A phenylalanine sits midway along an exposed strand of the tubulin beta chain from Protostomia, offering its backbone to a partner strand and its ring to a partner helix. Here a 65-residue minibinder is edited against that site. All structures and outcomes are computed, so every statement about binding is a prediction from a modeled interface.

Target: MREIVHIQAGQCGNQIGAKFWEVISDEHGIEPTGIYNGDSDLQLERINVYYNEASGGKYVPRACLVDLEPGTMDSVRAGPFGQLFRPDNFVFGQSGAGNNWAKGHYTEGAELVDNVLDVVRKEAESCDCLQGFQMTHSLGGGTGSGMGTLLISKIREEYPDRIMNTFSVVPSPKVSDTVVEPYNATLSVHQLVENTDETFCIDNEALYDICFRTLKLSTPNLW

Starting binder: GLTLREKSEGVYVVEDEDGNILAVLNFRRQTSGLPWENEVIMFDLTDEQIEEIFRMFLKKYKEVN

Backbone model:
Amino acid sequence: MREIVHIQAGQCGNQIGAKFWEVISDEHGIEPTGIYNGDSDLQLERINVYYNEASGGKYVPRACLVDLEPGTMDSVRAGPFGQLFRPDNFVFGQSGAGNNWAKGHYTEGAELVDNVLDVVRKEAESCDCLQGFQMTHSLGGGTGSGMGTLLISKIREEYPDRIMNTFSVVPSPKVSDTVVEPYNATLSVHQLVENTDETFCIDNEALYDICFRTLKLSTPNLW
Amino acid sequence: GLTLREKSEGVYVVEDEDGNILAVLNFRRQTSGLPWENEVIMFDLTDEQIEEIFRMFLKKYKEVN
């Protein structure tokens, strides 16, 4: 009864989102067909947090899948749980954003955002007692970061008293130096904070530990 | 495997066997004038690590909410 509406945005956000749905479906005993085939009644407890029940005893993710290009959607459909998702909840553009945050946030993403919000609103209105939202996205892309932060901002405007859970992936550097520099890591986190809203707060101590210990940066500059 | 360690009240780090931090799970609340939010920031991960982090998040989320 405390429902969550899930949003996955961009190529990386959709890859991570697909993995989330594999995990939660395994926990609930939900097969790729949407049919419960588990071995414990406890698996059906709280299933309505993440799933709608459809005709024929099928469980359908309460999920909106978003990208500015169609190829990501084809990849999700081809994945192990691709048939689980409601087809009307795939919202995609044609132009892409590349790695351009501004295209995701101000131009290409802004053209699609109302279609995404229509799906999100339909899912939210069907909830008995909406708890909130969660999003999977990356911090370095155009769609995941740029459009993702626009979506968070719009959802907060419409549902200011609801929970927002974010799963943000820091992009892995595939450059010759292979280490995320302090500026890149700080800019990625700062983009999330600045683009979600002014009230969103990130723990600077945790960011410092990430930069210094995990990324092995000799002089993290968190300003 | 991966371990979950509370770094400060409501803030957790996920470490691999070598002590590298792979993710941060932030459940720390800012209640005055602010919406309720939870954050997960993840790095360079394998599919198995992502699965374990999601299970860790779900367990903690149920405990807090």

That phenylalanine is F167. Bare labels like this denote target residues, while binder residues are marked as such or given by position. At the start, binder positions 36 to 42 pair with the target strand from M164 to V170. The binder's helix covers F167 and a neighboring target helix bearing I16, K19, F20 and V23. Each design edits the working design, initially this starting binder.

What follows from E to K at position 51, in the helix, and N to Q at position 65, the last residue?

Result: Predicted affinity increases, and this becomes the working design. The old glutamate paired with K19 but lay near the like-charged E22. Lysine forms a salt bridge with E22 and still rests against K19 and V23. The longer glutamine hydrogen-bonds to Q131, which asparagine only grazed. Either gain may offset the salt bridges lost between binder R55 and the target's D26 and E27.

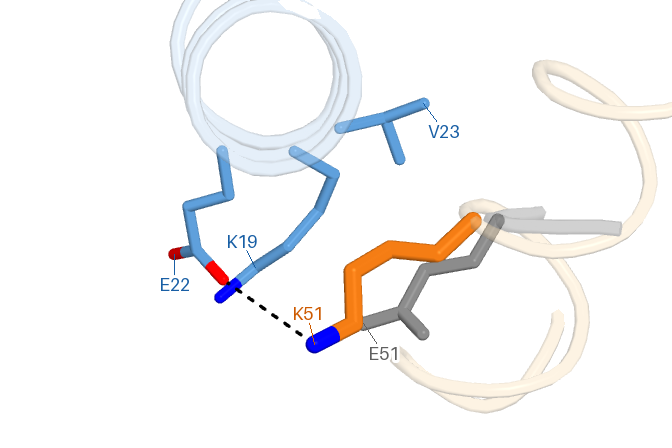
E to K at position 51 near K19, E22 and V23, with the old side chain gray, the new one orange and target residues blue. The close-ups each come from a single predicted structure, whose polar contacts are dashed; the description keeps to bonds found in a majority of the models.

How does the helix take F to H at position 54 and K to F at position 62?

Result: The design is expected to be a much weaker binder, and no reliable complex emerges. Phenylalanine 54 lay among I16, K19, F20, V23 and F167, a largely hydrophobic patch that probably suits polar histidine poorly. Position 62 also gives up the charge that paired with E27.

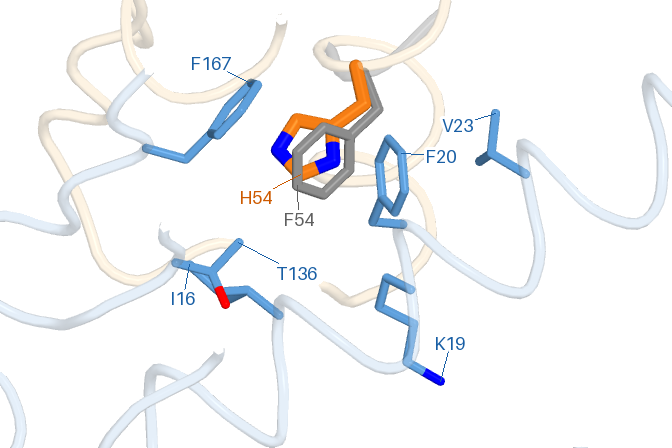
F to H at position 54, overlaid on the earlier pose, near I16, F20 and F167.

What about two loop edits, S to V at position 32 and P to L at position 35?

Result: Predicted affinity decreases sharply, with no dependable placement of the binder. Serine made a backbone hydrogen bond to D197, and proline rested against D161, R162 and I163. Proline restricts the backbone, so its removal may loosen the approach to the pairing strand.

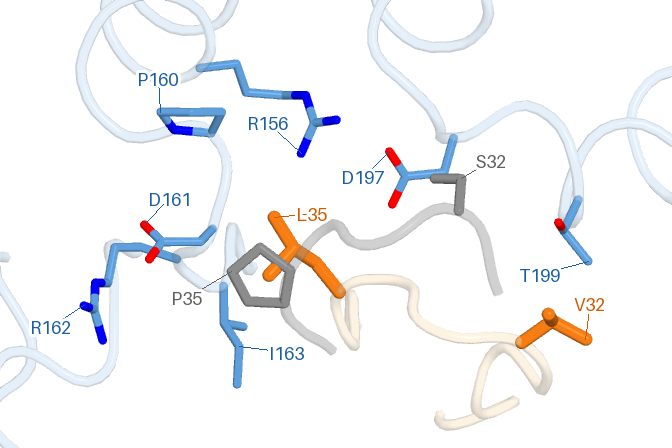
S to V at position 32 and P to L at position 35, near R162, I163 and D197.

What comes of Q to D at position 30, T to S at position 31 and E to Y at position 39?

Result: A stronger binder is expected, and all three edits enter the working design. On the pairing strand, glutamate 39 only brushed T166 and L207, whereas tyrosine settles against I202. An aromatic ring plausibly suits those nonpolar surroundings better than a charge. Loop positions 30 and 31 make little contact before or after, but the binder repositions and its P35 leaves D161, so the credit cannot be assigned.

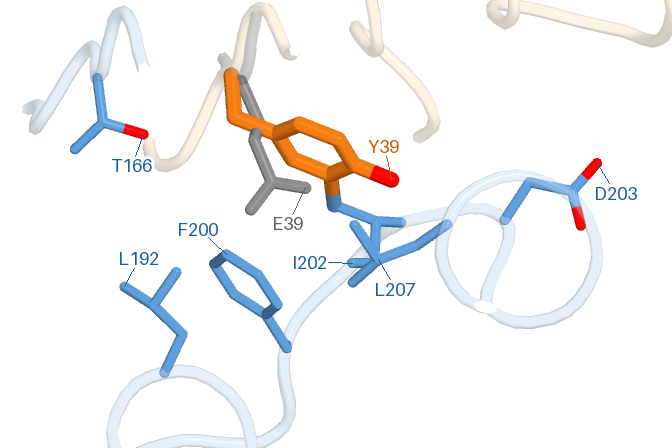
E to Y at position 39, near T166, I202 and L207.

How does the helix fare with F to L at position 54, F to W at position 57 and L to V at position 58?

Result: Predicted affinity decreases steeply, and the model cannot dock the binder with confidence. Position 54 loses its ring, position 57 grows where it met N165 and F167, and position 58 shrinks where it reached F20, I24 and Y50. All remain hydrophobic, which suggests that shape matters too.

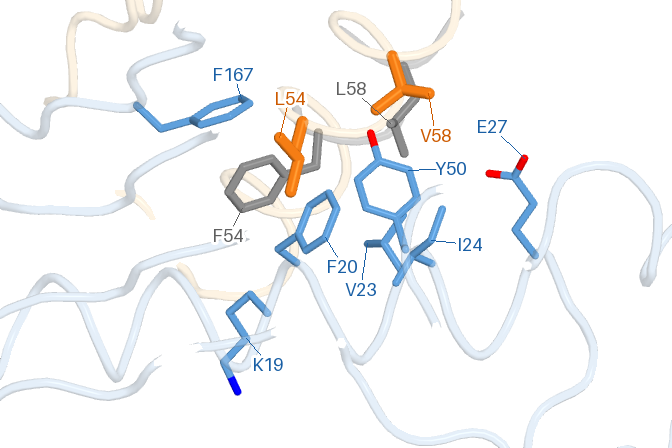
F to L at position 54 and L to V at position 58, overlaid on the earlier pose, near F20, I24 and F167.

What happens with E to Y at position 37, M to F at position 42 and K to Q at position 62?

Result: This is expected to be a far weaker binder, lacking any trustworthy pose. The charges that paired position 37 with R156 and position 62 with E27 both go. A rigid ring also replaces the flexible methionine lying against F167 and V169. Any of these could be responsible.

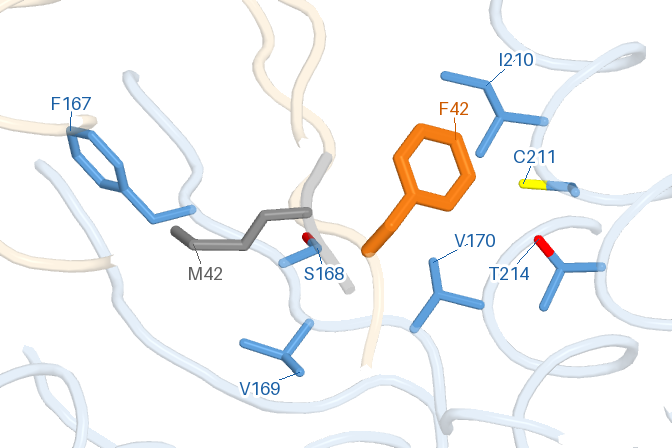
M to F at position 42, overlaid on the earlier pose, near F167, V169 and V170.

What is the effect of M to L at position 42, K to Q at position 51 and Y to H at position 61?

Result: There is a large decrease in predicted affinity. Leucine keeps the backbone bonds to S168 and V170 and still meets V169, but loses F167. Glutamine trades the E22 salt bridge for a hydrogen bond, and histidine loses tyrosine's bond to Q131. The binder moves, gaining contacts with N165 and L192 that apparently do not compensate.

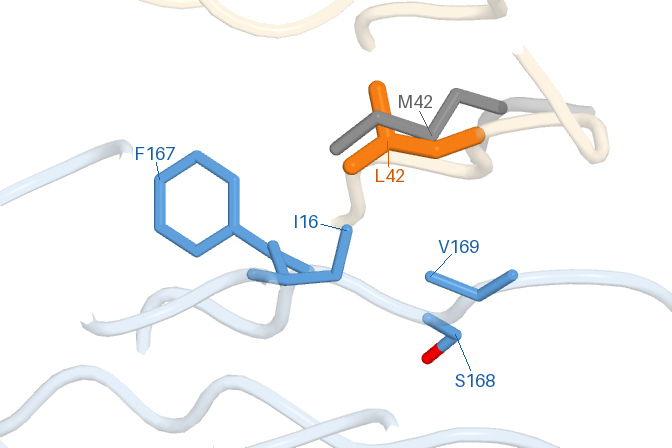
M to L at position 42, near F167, S168 and V169.

At the end of the pairing strand, what do M to E at position 42 and F to M at position 43 do?

Result: A much weaker binder is predicted. Glutamate touches V169 and P171, but loses F167 and the backbone bond to S168, and sits near the like-charged E181. Methionine 43 does not hold phenylalanine's contact with V170. As the binder shifts, its links to R156, M164 and N165 from positions 37 and 38 also break.

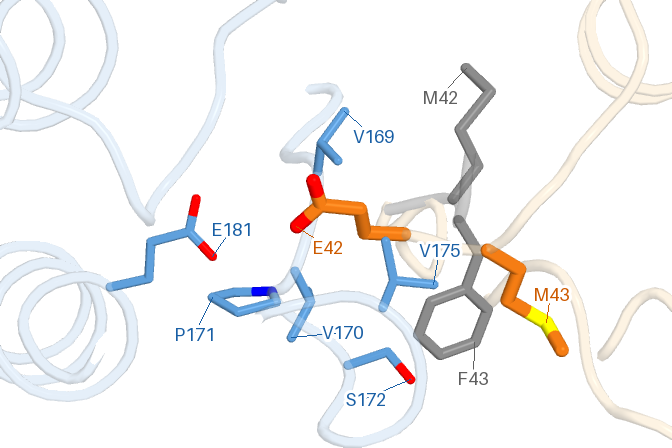
M to E at position 42 and F to M at position 43, with the old binder overlaid on the new pose, near V169, V170 and E181.

What if the helix receives D to K at position 47 and K to D at position 51?

Result: Predicted affinity decreases greatly, and no convincing complex forms. Aspartate 47 paired with K19, and lysine 51 with E22. Reversing both would put like charges together at each spot, a likely source of repulsion.

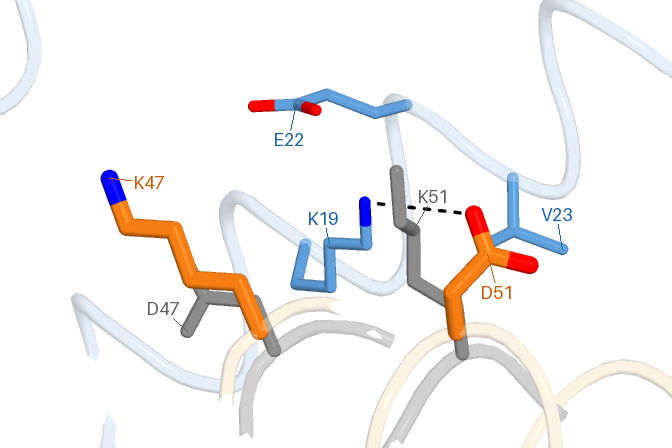
D to K at position 47 and K to D at position 51, near K19, E22 and V23.

Where do N to A at position 38 and F to E at position 54 lead?

Result: The design is expected to be a far weaker binder, its placement unresolved. Alanine could keep the backbone bonds to M164 and T166, but not asparagine's side-chain bond to N165. Glutamate would bring a charge into the hydrophobic patch around F20 and F167, which is probably costly.

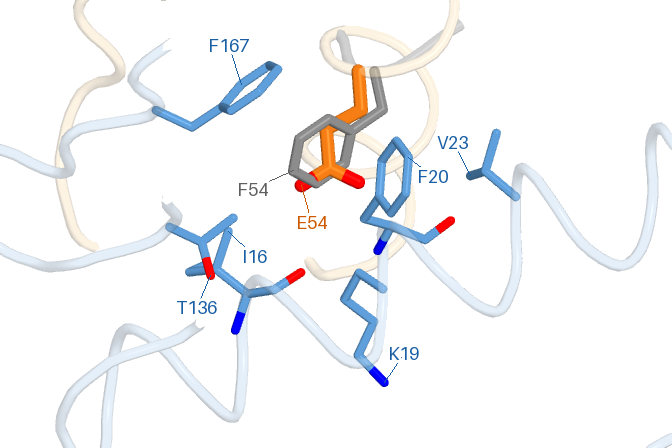
F to E at position 54, overlaid on the earlier pose, near I16, F20 and F167.

In the loop, what results from D to V at position 30 and L to F at position 34?

Result: Predicted affinity decreases. Valine loses aspartate's faint touch on C201. Phenylalanine reaches R156 and P160 where leucine had no lasting contact, and binder P35 gains D161, R162 and I163. However, the repositioned binder loses the backbone bond from its W36 to M164, so the added loop contact may come at the expense of strand pairing.

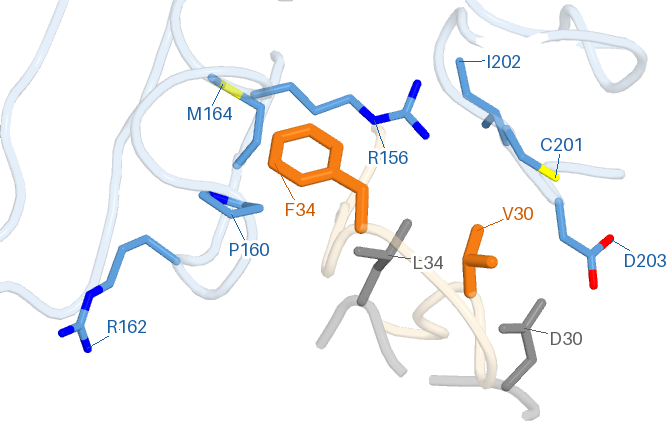
D to V at position 30 and L to F at position 34, with the old binder overlaid on the new pose, near R156, P160 and C201.

How do Y to H at position 39, M to L at position 42 and K to F at position 51 play out?

Result: Expect a much weaker binder. Histidine leaves I202 and takes up backbone bonds to T166 and S168, while leucine 42 loses its backbone bonds and only skims V169 and V170. With binder W36 also releasing M164, the strand seems to have slipped out of register. Phenylalanine 51 still covers K19 and V23 but cannot pair with E22.

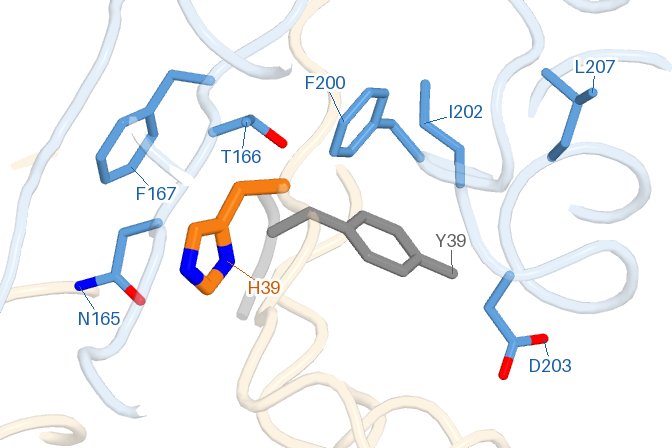
Y to H at position 39, near T166, F167 and I202.

What does N to D at position 26 do alongside Y to H at position 39?

Result: The predicted affinity decreases as the binder changes position. On a neighboring binder strand, aspartate 26 loses asparagine's light contact with I202. Histidine merely grazes T166 and L192 instead of resting on I202. Both edits plausibly offer too little nonpolar surface for this region.

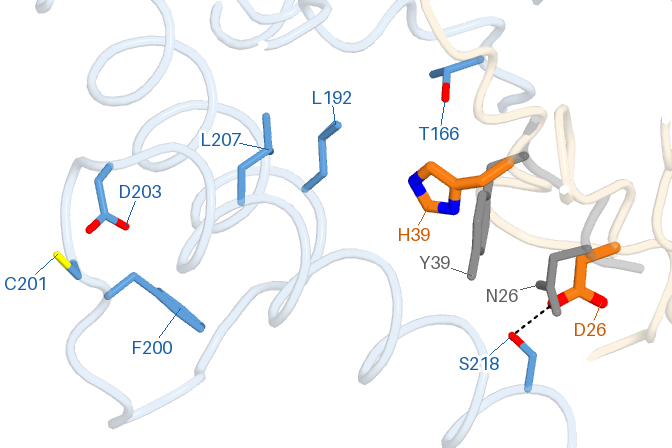
N to D at position 26 and Y to H at position 39, near T166, L192 and L207.

Within the pairing strand, what about V to L at position 40 and M to V at position 42?

Result: The design is expected to be a far weaker binder. Leucine keeps F167 and the S168 backbone bond but loses the T166 bond. Valine retains only V169. The shifted binder gains contacts with I163 and F200, yet its N38 releases M164 and its F57 leaves N165. Frayed strand pairing is a likely cause.

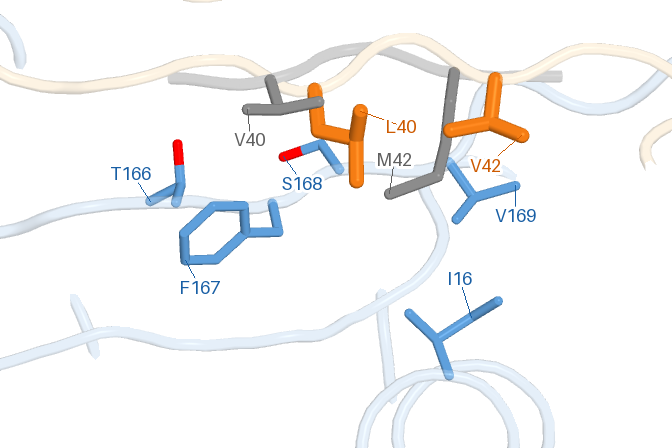
V to L at position 40 and M to V at position 42, near T166, F167 and V169.

What follows from S to E at position 8 and N to I at position 26?

Result: Predicted affinity increases, making this the working design. Isoleucine lies against L207, where asparagine only brushed I202. The binder resettles, bringing its R28 and W36 against F200 and letting its Y39 hydrogen-bond to R156, though its L58 leaves Y50. Position 8 has no lasting target contact either way, so hydrophobic contact at position 26 is the likelier, though unproven, explanation.

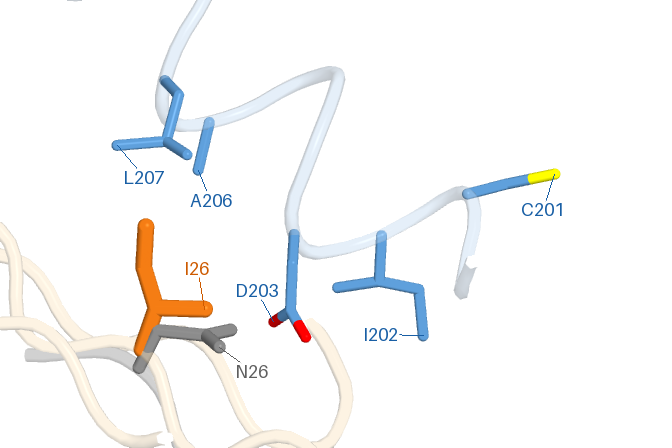
N to I at position 26, near I202, A206 and L207.

How does the binder respond to R to I at position 28 and V to K at position 40?

Result: Predicted affinity decreases markedly, leaving no credible pose. Arginine lay against F200, which the shorter isoleucine may not reach. Lysine would put a charge where valine met F167, in the middle of the paired strand.

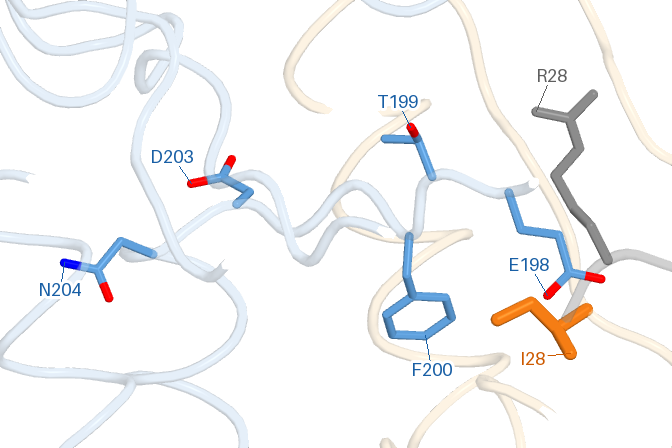
R to I at position 28, near F200, D203 and N204.

What do the helix edits D to E at position 47 and R to Y at position 55 bring?

Result: A much weaker binder is expected, with no well-defined complex. Aspartate paired with K19, and arginine lay against V23. Glutamate keeps the charge and tyrosine could still cover V23, so the contacts do not readily explain the loss.

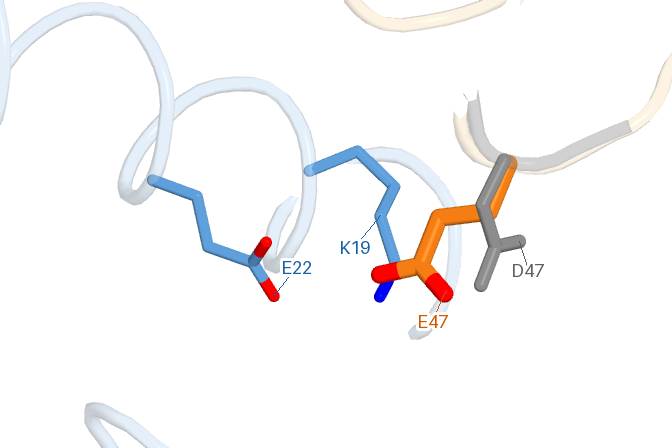
D to E at position 47, overlaid on the earlier pose, near K19 and E22.

The best design overall carries binder residues E8, I26, D30, S31, Y39, K51 and Q65. It has a confidently modeled interface and is expected to be a far stronger binder than the start.

Final binder: GLTLREKEEGVYVVEDEDGNILAVLIFRRDSSGLPWENYVIMFDLTDEQIKEIFRMFLKKYKEVQ

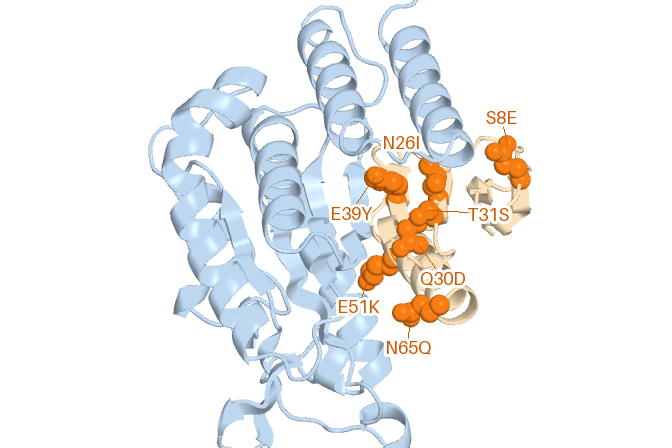
The final complex, with the target pale blue, the binder pale orange and side chains that differ from the start as orange spheres.

Because edits always came in groups, preferences at single positions remain inferences. The predictions favor an unbroken strand pairing along M164 to V170, carried by binder W36, N38, V40 and M42, with binder E37 paired to R156. Every design that replaced methionine 42 or valine 40 fared far worse. Beside this strand, they favor tyrosine at position 39 and a hydrophobic side chain at position 26, facing L192 and L207.

On the binder's helix, the predictions favor phenylalanines at positions 54 and 57 over F167, leucine at position 58 against F20, aspartate at position 47 for K19 and lysine at position 51 for E22. Tyrosine 61 and glutamine 65 supply hydrogen bonds to Q131. They disfavor charged or polar side chains against F167, like charges facing K19 or E22, reshaping the helix's hydrophobic face, and extra loop contact that costs backbone pairing.